# Mutating a nanobody against archaeal prefoldin subunit beta

The target is the beta subunit of archaeal prefoldin, a chaperone that holds unfolded proteins. The site lies along its helices, where charged and polar side chains are interspersed with hydrophobic ones.

Target sequence: MATMDKRQQFSGMVQEHQAITQQIAALQGQLSELEATVDYVKSQPEDRAIYRNAGAVLVEVDDRASLQNDLKSTIERVSLALERYVTRENEIKSAYETLAKELEGSK

Starting nanobody: EVQLVESGGGVVQPGGSLRLSCVASRITSSRRLMAWYRQTPGNQRDWLATITSSGNTKYADSVKGRFTVSRDNAKNTVYLQMNSLRPEDTALYYCRDLVRDYWGQGTLVTVSS

Computed backbone of the complex, before any changes:
Amino acid sequence: MATMDKRQQFSGMVQEHQAITQQIAALQGQLSELEATVDYVKSQPEDRAIYRNAGAVLVEVDDRASLQNDLKSTIERVSLALERYVTRENEIKSAYETLAKELEGSK
Amino acid sequence: EVQLVESGGGVVQPGGSLRLSCVASRITSSRRLMAWYRQTPGNQRDWLATITSSGNTKYADSVKGRFTVSRDNAKNTVYLQMNSLRPEDTALYYCRDLVRDYWGQGTLVTVSS
Repeated sequence: MATMDKRQQFSGMVQEHQAITQQIAALQGQLSELEATVDYVKSQPEDRAIYRNAGAVLVEVDDRASLQNDLKSTIERVSLALERYVTRENEIKSAYETLAKELEGSK
Repeated sequence: EVQLVESGGGVVQPGGSLRLSCVASRITSSRRLMAWYRQTPGNQRDWLATITSSGNTKYADSVKGRFTVSRDNAKNTVYLQMNSLRPEDTALYYCRDLVRDYWGQGTLVTVSS
């Protein structure tokens, strides 16, 4: 059985860290948009029609309270995902720094 | 636009306690995912704790059991209660809005005799 050398381990950690950072940024953007949508819906006059995407068409929202509850549920779910990715980023950063020092010290 | 202001830092003896505050200037801060970090000279900022919009918390192993994060949505404030402080807790403490990636300017905590 082959043992992965430390340079391959380091490269793998760098790639994982970059992927996690990209995912964090995507989730941050999604949360910002969802929060803005909640505020925008709240600010609309009661008699203003509001539409949502349903595939290739826009569908009028019949129940604003239901829409707001769905948005809040989505925000909570995405927030939990972001927290998990930030936690993973912290773990990888610590391991990454340790391995980088070993590689510098071994040369 | 969000402004984050930390306060509550100071000088305490080992074993002491401090409560840090992070006040956000926007009404929507109650829905934010917030975190606490600290930094010593020459080092990167270390993550300490996270609190979700729903109030769930997570902690770094180095502070688990000693530090508690909480929030007061009516005041747009997040707190870090620090107990059983040690000299190695001496650092500049930051709050961070994880959604918008904003940082405060920090509050200094010094733990020394």

All structures and outcomes here were computed, so they are predictions rather than measurements. Residues are numbered sequentially along each chain, not by an antibody scheme.

At the start, the nanobody's Leu33 in CDR1 rested against target Leu82 and Glu83, while Thr50 and Lys58 in CDR2 also met Glu83. In CDR3, Leu98, Val99 and Arg100 reached target Val86, Leu31 and Glu35, respectively. Each candidate was built from the current lead, initially this design, and compared with it.

## Leu98 to Phe

Mutating Leu98 to Phe in CDR3 made the candidate less likely to bind, by the model. Leucine had lain against target Val86, with its backbone hydrogen-bonded to target Gln28. The variant could not be placed with confidence, so poor accommodation of the larger ring is only a guess.

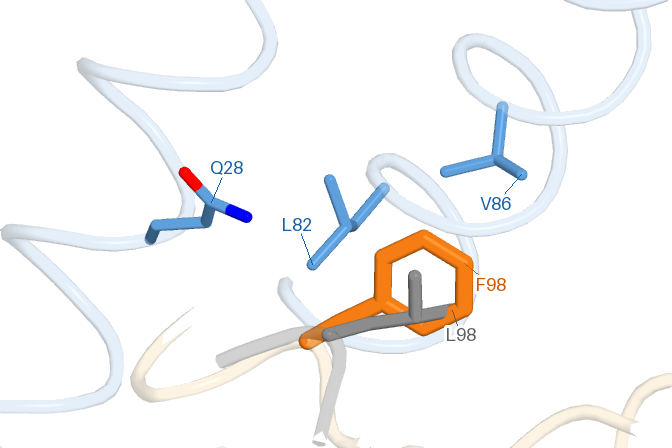
Leu98 to Phe near target Gln28, Leu82 and Val86, with the old side chain gray, the new one orange and target residues blue. Throughout, dashed lines are the polar contacts of just the one model drawn; the description keeps to bonds found in a majority of the models.

## Arg32 to Ser, Ser54 to Arg and Val99 to Thr

This candidate, changed once in each CDR, ranked about level with the current lead and was not kept. Ser32 lost arginine's faint contact with target Glu35, which the binder's Arg31 now engaged in a salt bridge. Arg54 formed another with target Glu76, and Thr99 touched target Leu31 as valine had. The extra charge pairs brought no net benefit, perhaps because exposed charges are already well satisfied by water.

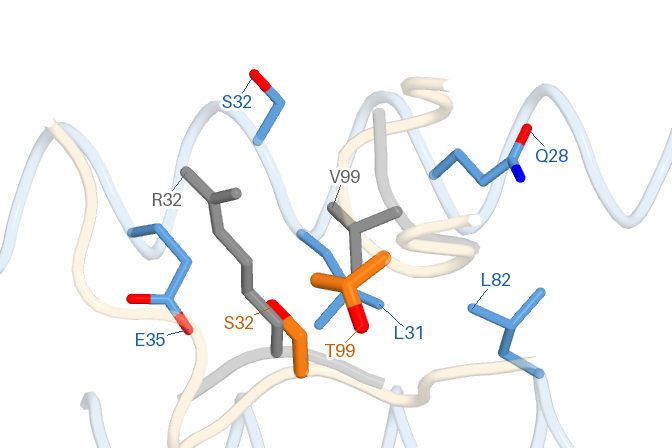
Val99 to Thr and Arg32 to Ser, with target Gln28, Leu31, Ser32, Glu35 and Leu82.

## Ser29 to Phe, Arg31 to Leu and Arg32 to Tyr

With these CDR1 mutations, the candidate ranked better and became the current lead. Both arginines had only grazed target Glu35, and Ser29 had lacked a stable partner. Now Phe29 lay against Glu35 and Tyr32 against target Ile75, while the binder's Leu31 made no lasting contact. The binder's Thr52 also reached target Leu80. Added nonpolar contact plausibly helped, though no single mutation can take the credit.

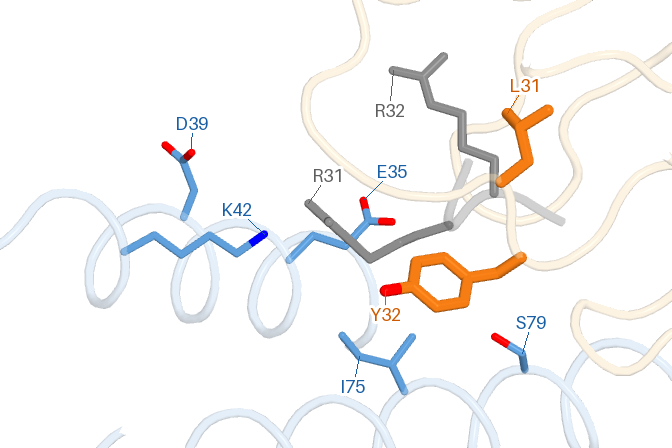
Arg32 to Tyr and Arg31 to Leu, with target Glu35, Asp39, Lys42, Ile75 and Ser79.

## Thr28 to Ala

Replacing Thr28 with Ala in CDR1 gave a worse-ranking candidate. Threonine had brushed target Asp39 and Lys42, whereas alanine brushed only Asp39. Such light contacts explain little, although the lost hydroxyl may have suited these charged neighbors.

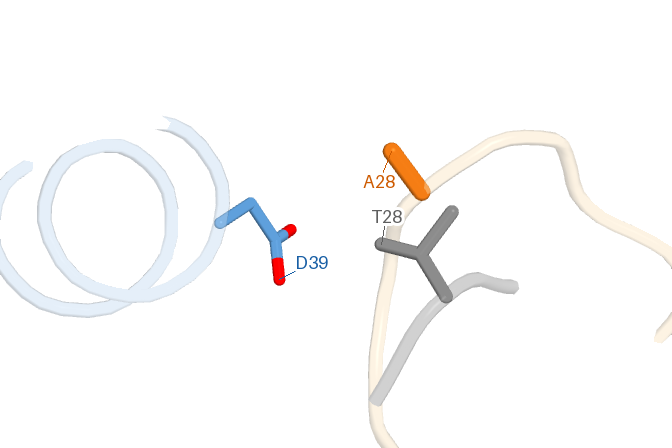
Thr28 to Ala beside target Asp39.

## Thr50 to His

By the model, Thr50 to His in CDR2 made binding more likely, and it was carried forward. In the current lead, threonine had scarcely reached target Glu83. The longer histidine both leaned on that glutamate and hydrogen-bonded to it, probably a better match for its carboxylate. Nearby contacts adjusted too: the binder's Tyr32 gained target Ser79, and its Thr52 traded target Leu80 for Glu83.

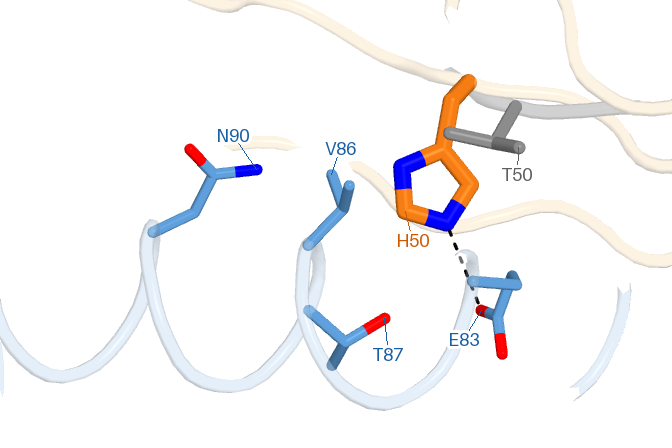
Thr50 to His, with target Glu83, Val86, Thr87 and Asn90.

## Phe29 to Asn and Ser53 to Arg

Together, Phe29 to Asn in CDR1 and Ser53 to Arg in CDR2 ranked better, giving a new current lead. Phenylalanine had touched target Glu35, Val38 and Ile75, while asparagine met target Lys72 instead. Arg53 formed a salt bridge with target Glu76, where serine had held no contact. The binder's Thr28 also gained a hydrogen bond to target Asp39, and its Thr52 returned to target Leu80. Either mutation, or the resettling around them, could account for the gain.

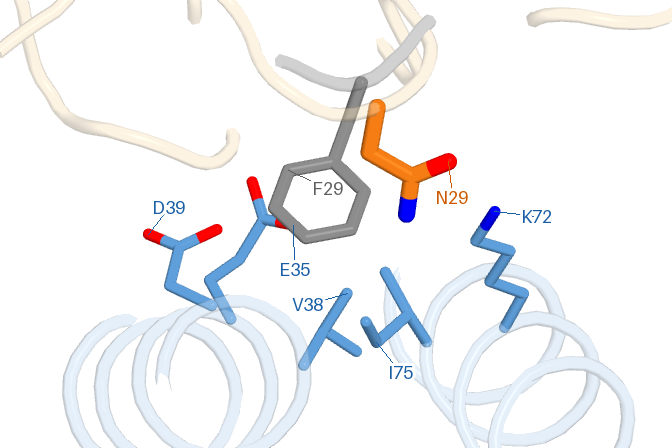
Phe29 to Asn, with target Glu35, Val38, Asp39, Lys72 and Ile75.

## Thr28 to Pro and Arg96 to Gly

Combining Thr28 to Pro in CDR1 with Arg96 to Gly in CDR3 left the candidate less likely to bind, by the model. Proline has no hydroxyl or backbone NH to donate, and the hydrogen bond to target Asp39 disappeared. Gly96 lost arginine's marginal contact with target Gln28. Both mutations also alter backbone flexibility, so the cause remained ambiguous.

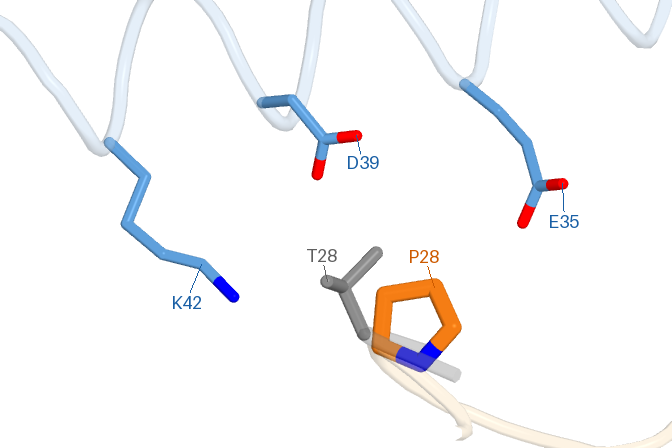
Thr28 to Pro, with target Glu35, Asp39 and Lys42.

## Asn29 to Asp and Leu33 to Phe

The candidate carrying this CDR1 pair ranked far worse. Asp29 did not keep asparagine's contact with target Lys72, despite their opposite charges. Phe33 touched target Glu83 and Val86, where leucine had touched Leu82 and Glu83. The nanobody moved on the helices, separating its Tyr32 from target Ile75 and Glu76 and its Thr28 from the hydrogen bond with target Asp39.

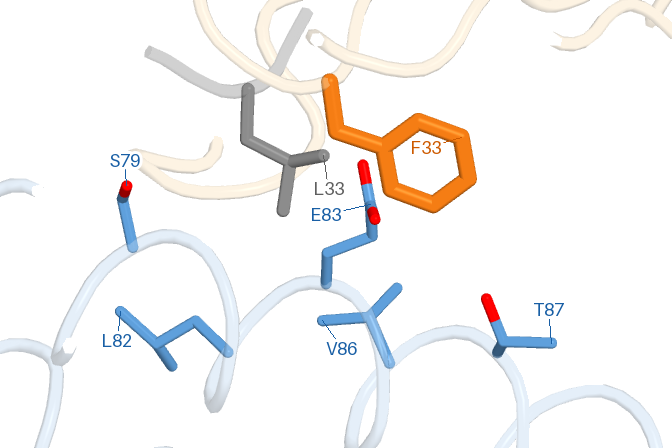
Leu33 to Phe, with target Ser79, Leu82, Glu83, Val86 and Thr87.

## Leu33 to Asn

Leu33 to Asn made binding much less likely, by the model. Asparagine hydrogen-bonded to target Ser79 but gave up leucine's contacts with target Leu82 and Glu83. The nanobody settled differently, and its Tyr32 left target Ile75 and Glu76 for Glu35. New polar contacts from CDR2 apparently could not replace the hydrophobic fit.

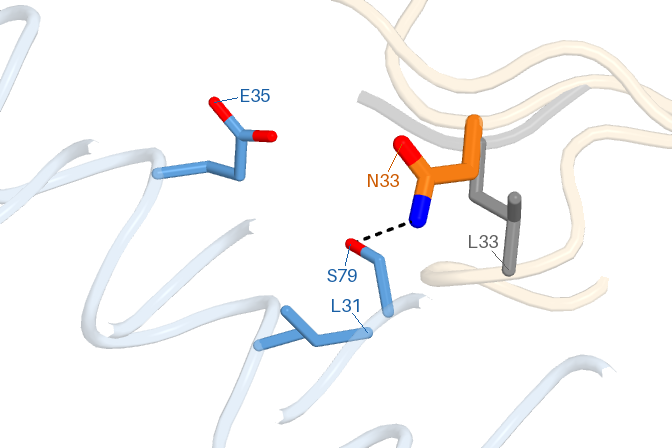
Leu33 to Asn, with the old binder laid onto the new pose and target Leu31, Glu35 and Ser79 drawn.

## Asn29 to Ser, Tyr32 to Ser and Thr52 to Ser

Placing serine at these CDR1 and CDR2 positions produced a far worse ranking. Asn29 had touched target Lys72, Tyr32 had covered target Ile75, Glu76 and Ser79, and Thr52 had met target Leu80. The serines, probably too short, made only glancing contacts with acidic residues. The salt bridges from the binder's Arg53 and Lys58 vanished as well.

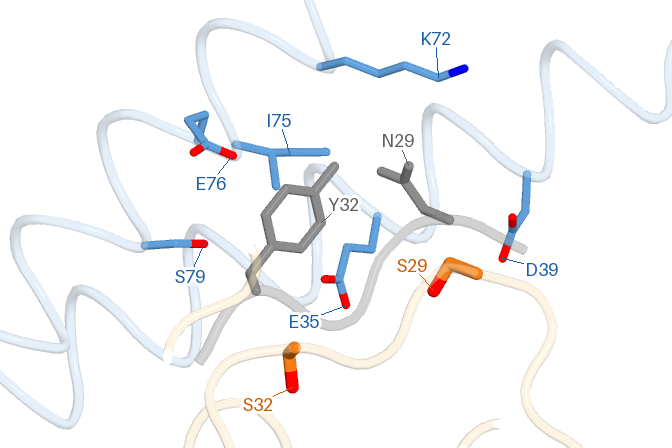
Tyr32 to Ser and Asn29 to Ser, with target Glu35, Asp39, Lys72, Ile75, Glu76 and Ser79.

## Tyr32 to Ile

On its own, Tyr32 to Ile ranked far worse. Isoleucine lay against target Glu35 rather than spanning Ile75, Glu76 and Ser79, and the binder's Thr52 lost target Leu80. Hydrophobicity alone seemed insufficient here, since a short, branched side chain lacks tyrosine's reach and flat face.

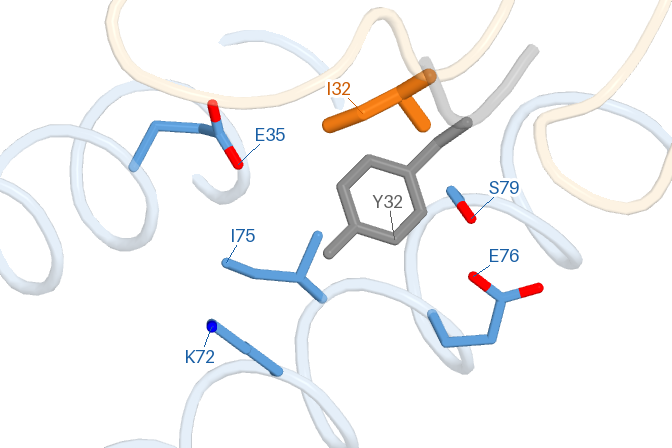
Tyr32 to Ile, with target Glu35, Lys72, Ile75, Glu76 and Ser79.

## Leu33 to Phe

Tested alone, Leu33 to Phe was much less likely to bind, by the model. The ring still touched target Leu82 and Glu83, but the nanobody was displaced, drawing its Tyr32 away from target Ile75 and Glu76. Extra bulk may thus disrupt neighboring contacts while preserving its own. This mutation could have sufficed for the earlier setback when paired with Asn29 to Asp.

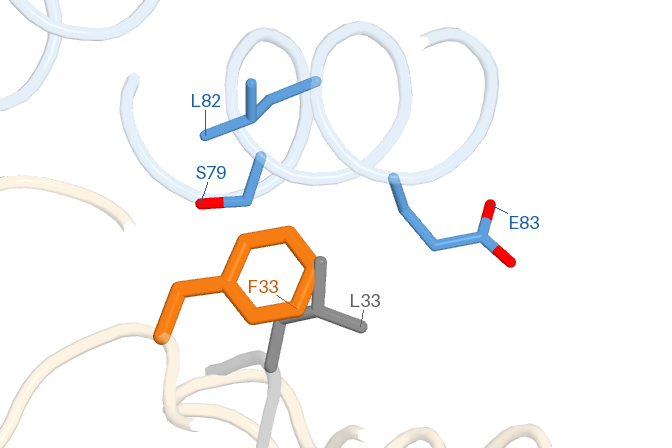
Leu33 to Phe, with target Ser79, Leu82 and Glu83.

## His50 to Thr, Val99 to Thr and Asp101 to Asn

Reverting His50 to Thr in CDR2, alongside Val99 to Thr and Asp101 to Asn in CDR3, ranked worse. Thr99 and Asn101 preserved the contacts with target Leu31 and Gln28, but Thr50 lost the hydrogen bond to target Glu83. That loss was the likeliest cause, given histidine's earlier benefit alone.

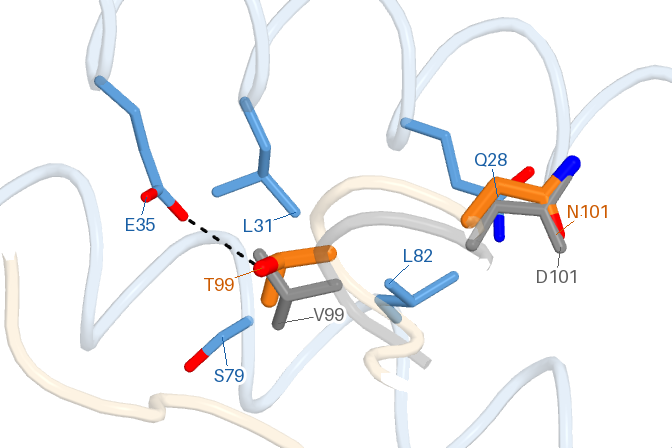
Val99 to Thr and Asp101 to Asn, with target Gln28, Leu31, Glu35, Ser79 and Leu82.

## Arg53 to Leu

Arg53 to Leu in CDR2 left the ranking essentially unchanged, and the current lead stayed. Leucine only skimmed target Glu76, with which arginine had formed a salt bridge. That charge pair therefore seemed dispensable, and may not have driven the gain when Arg53 first arrived.

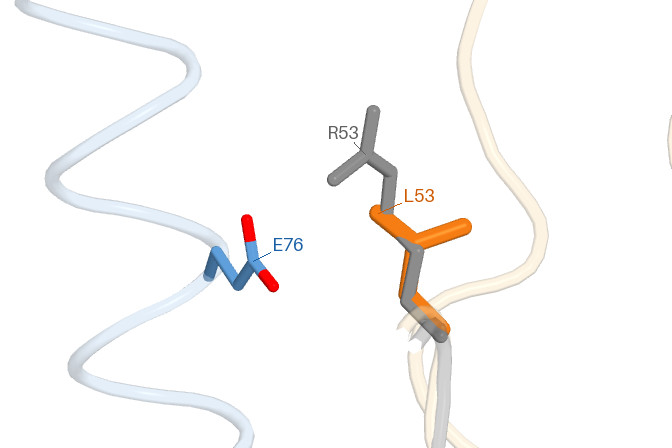
Arg53 to Leu beside target Glu76.

## Tyr32 to Asp

With Tyr32 mutated to Asp, the candidate ranked far worse. Tyrosine had covered target Ile75, Glu76 and Ser79, whereas the variant had no reliable placement. A short, negative side chain would presumably suit neither the isoleucine nor the glutamate.

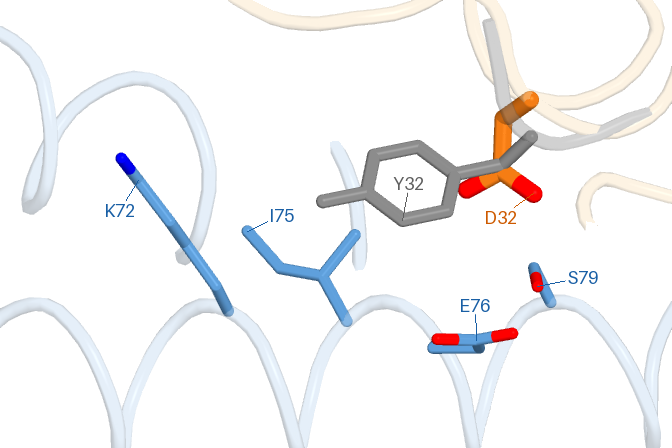
Tyr32 to Asp, with the variant laid onto the earlier design's pose and target Lys72, Ile75, Glu76 and Ser79 drawn.

## Leu33 to Tyr

The model judged the Leu33 to Tyr candidate much less likely to bind. Tyrosine kept leucine's contact with target Leu82 but not Glu83. The nanobody was repositioned, and its Tyr32 again left target Ile75 and Glu76. With both aromatic rings and the polar asparagine faring badly, position 33 appeared to need leucine's size as well as its hydrophobicity.

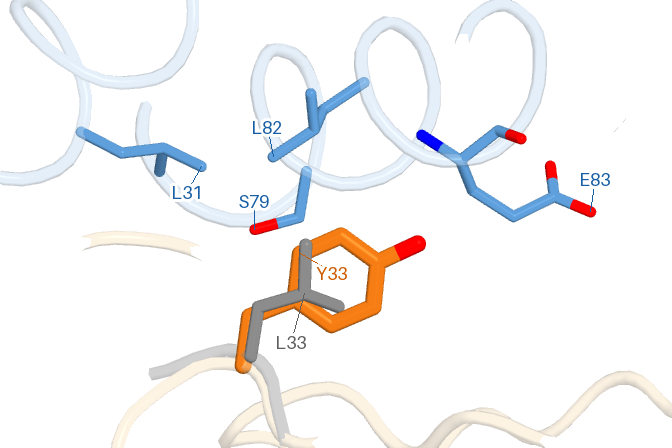
Leu33 to Tyr, with the old binder laid onto the new pose and target Leu31, Ser79, Leu82 and Glu83 drawn.

## The resulting design

The best design overall carried Ser29 to Asn, Arg31 to Leu, Arg32 to Tyr, Thr50 to His and Ser53 to Arg. It ranked far better than the start, and its interface was predicted with confidence.

Final nanobody: EVQLVESGGGVVQPGGSLRLSCVASRITNSLYLMAWYRQTPGNQRDWLAHITRSGNTKYADSVKGRFTVSRDNAKNTVYLQMNSLRPEDTALYYCRDLVRDYWGQGTLVTVSS

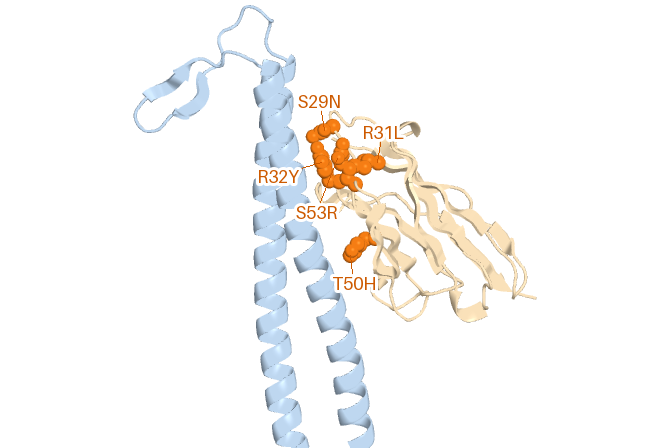
The whole final complex, with the target pale blue, the binder pale orange and side chains that differ from the start as orange spheres.

## What this target wants from a binder

The predictions favor an interface centered on the target helix running from Ile75 to Val86. On the binder, they favor tyrosine at 32 to span target Ile75, Glu76 and Ser79, a compact, nonpolar leucine at 33 against target Leu82, and histidine at 50 to hydrogen-bond with target Glu83. Threonine at 28, facing target Asp39, and leucine at 98, against target Val86, were also preferred over the alternatives tried. Binder Lys58 and Arg100 paired with target Glu83 and Glu35, though neither was tested by mutation.

The predictions argue against shorter side chains in place of the binder's Tyr32, aromatic or polar ones at 33, and phenylalanine at 98. Added salt bridges to target Glu76 showed no clear value, so a close fit along the helix appears to matter more than extra charge pairs.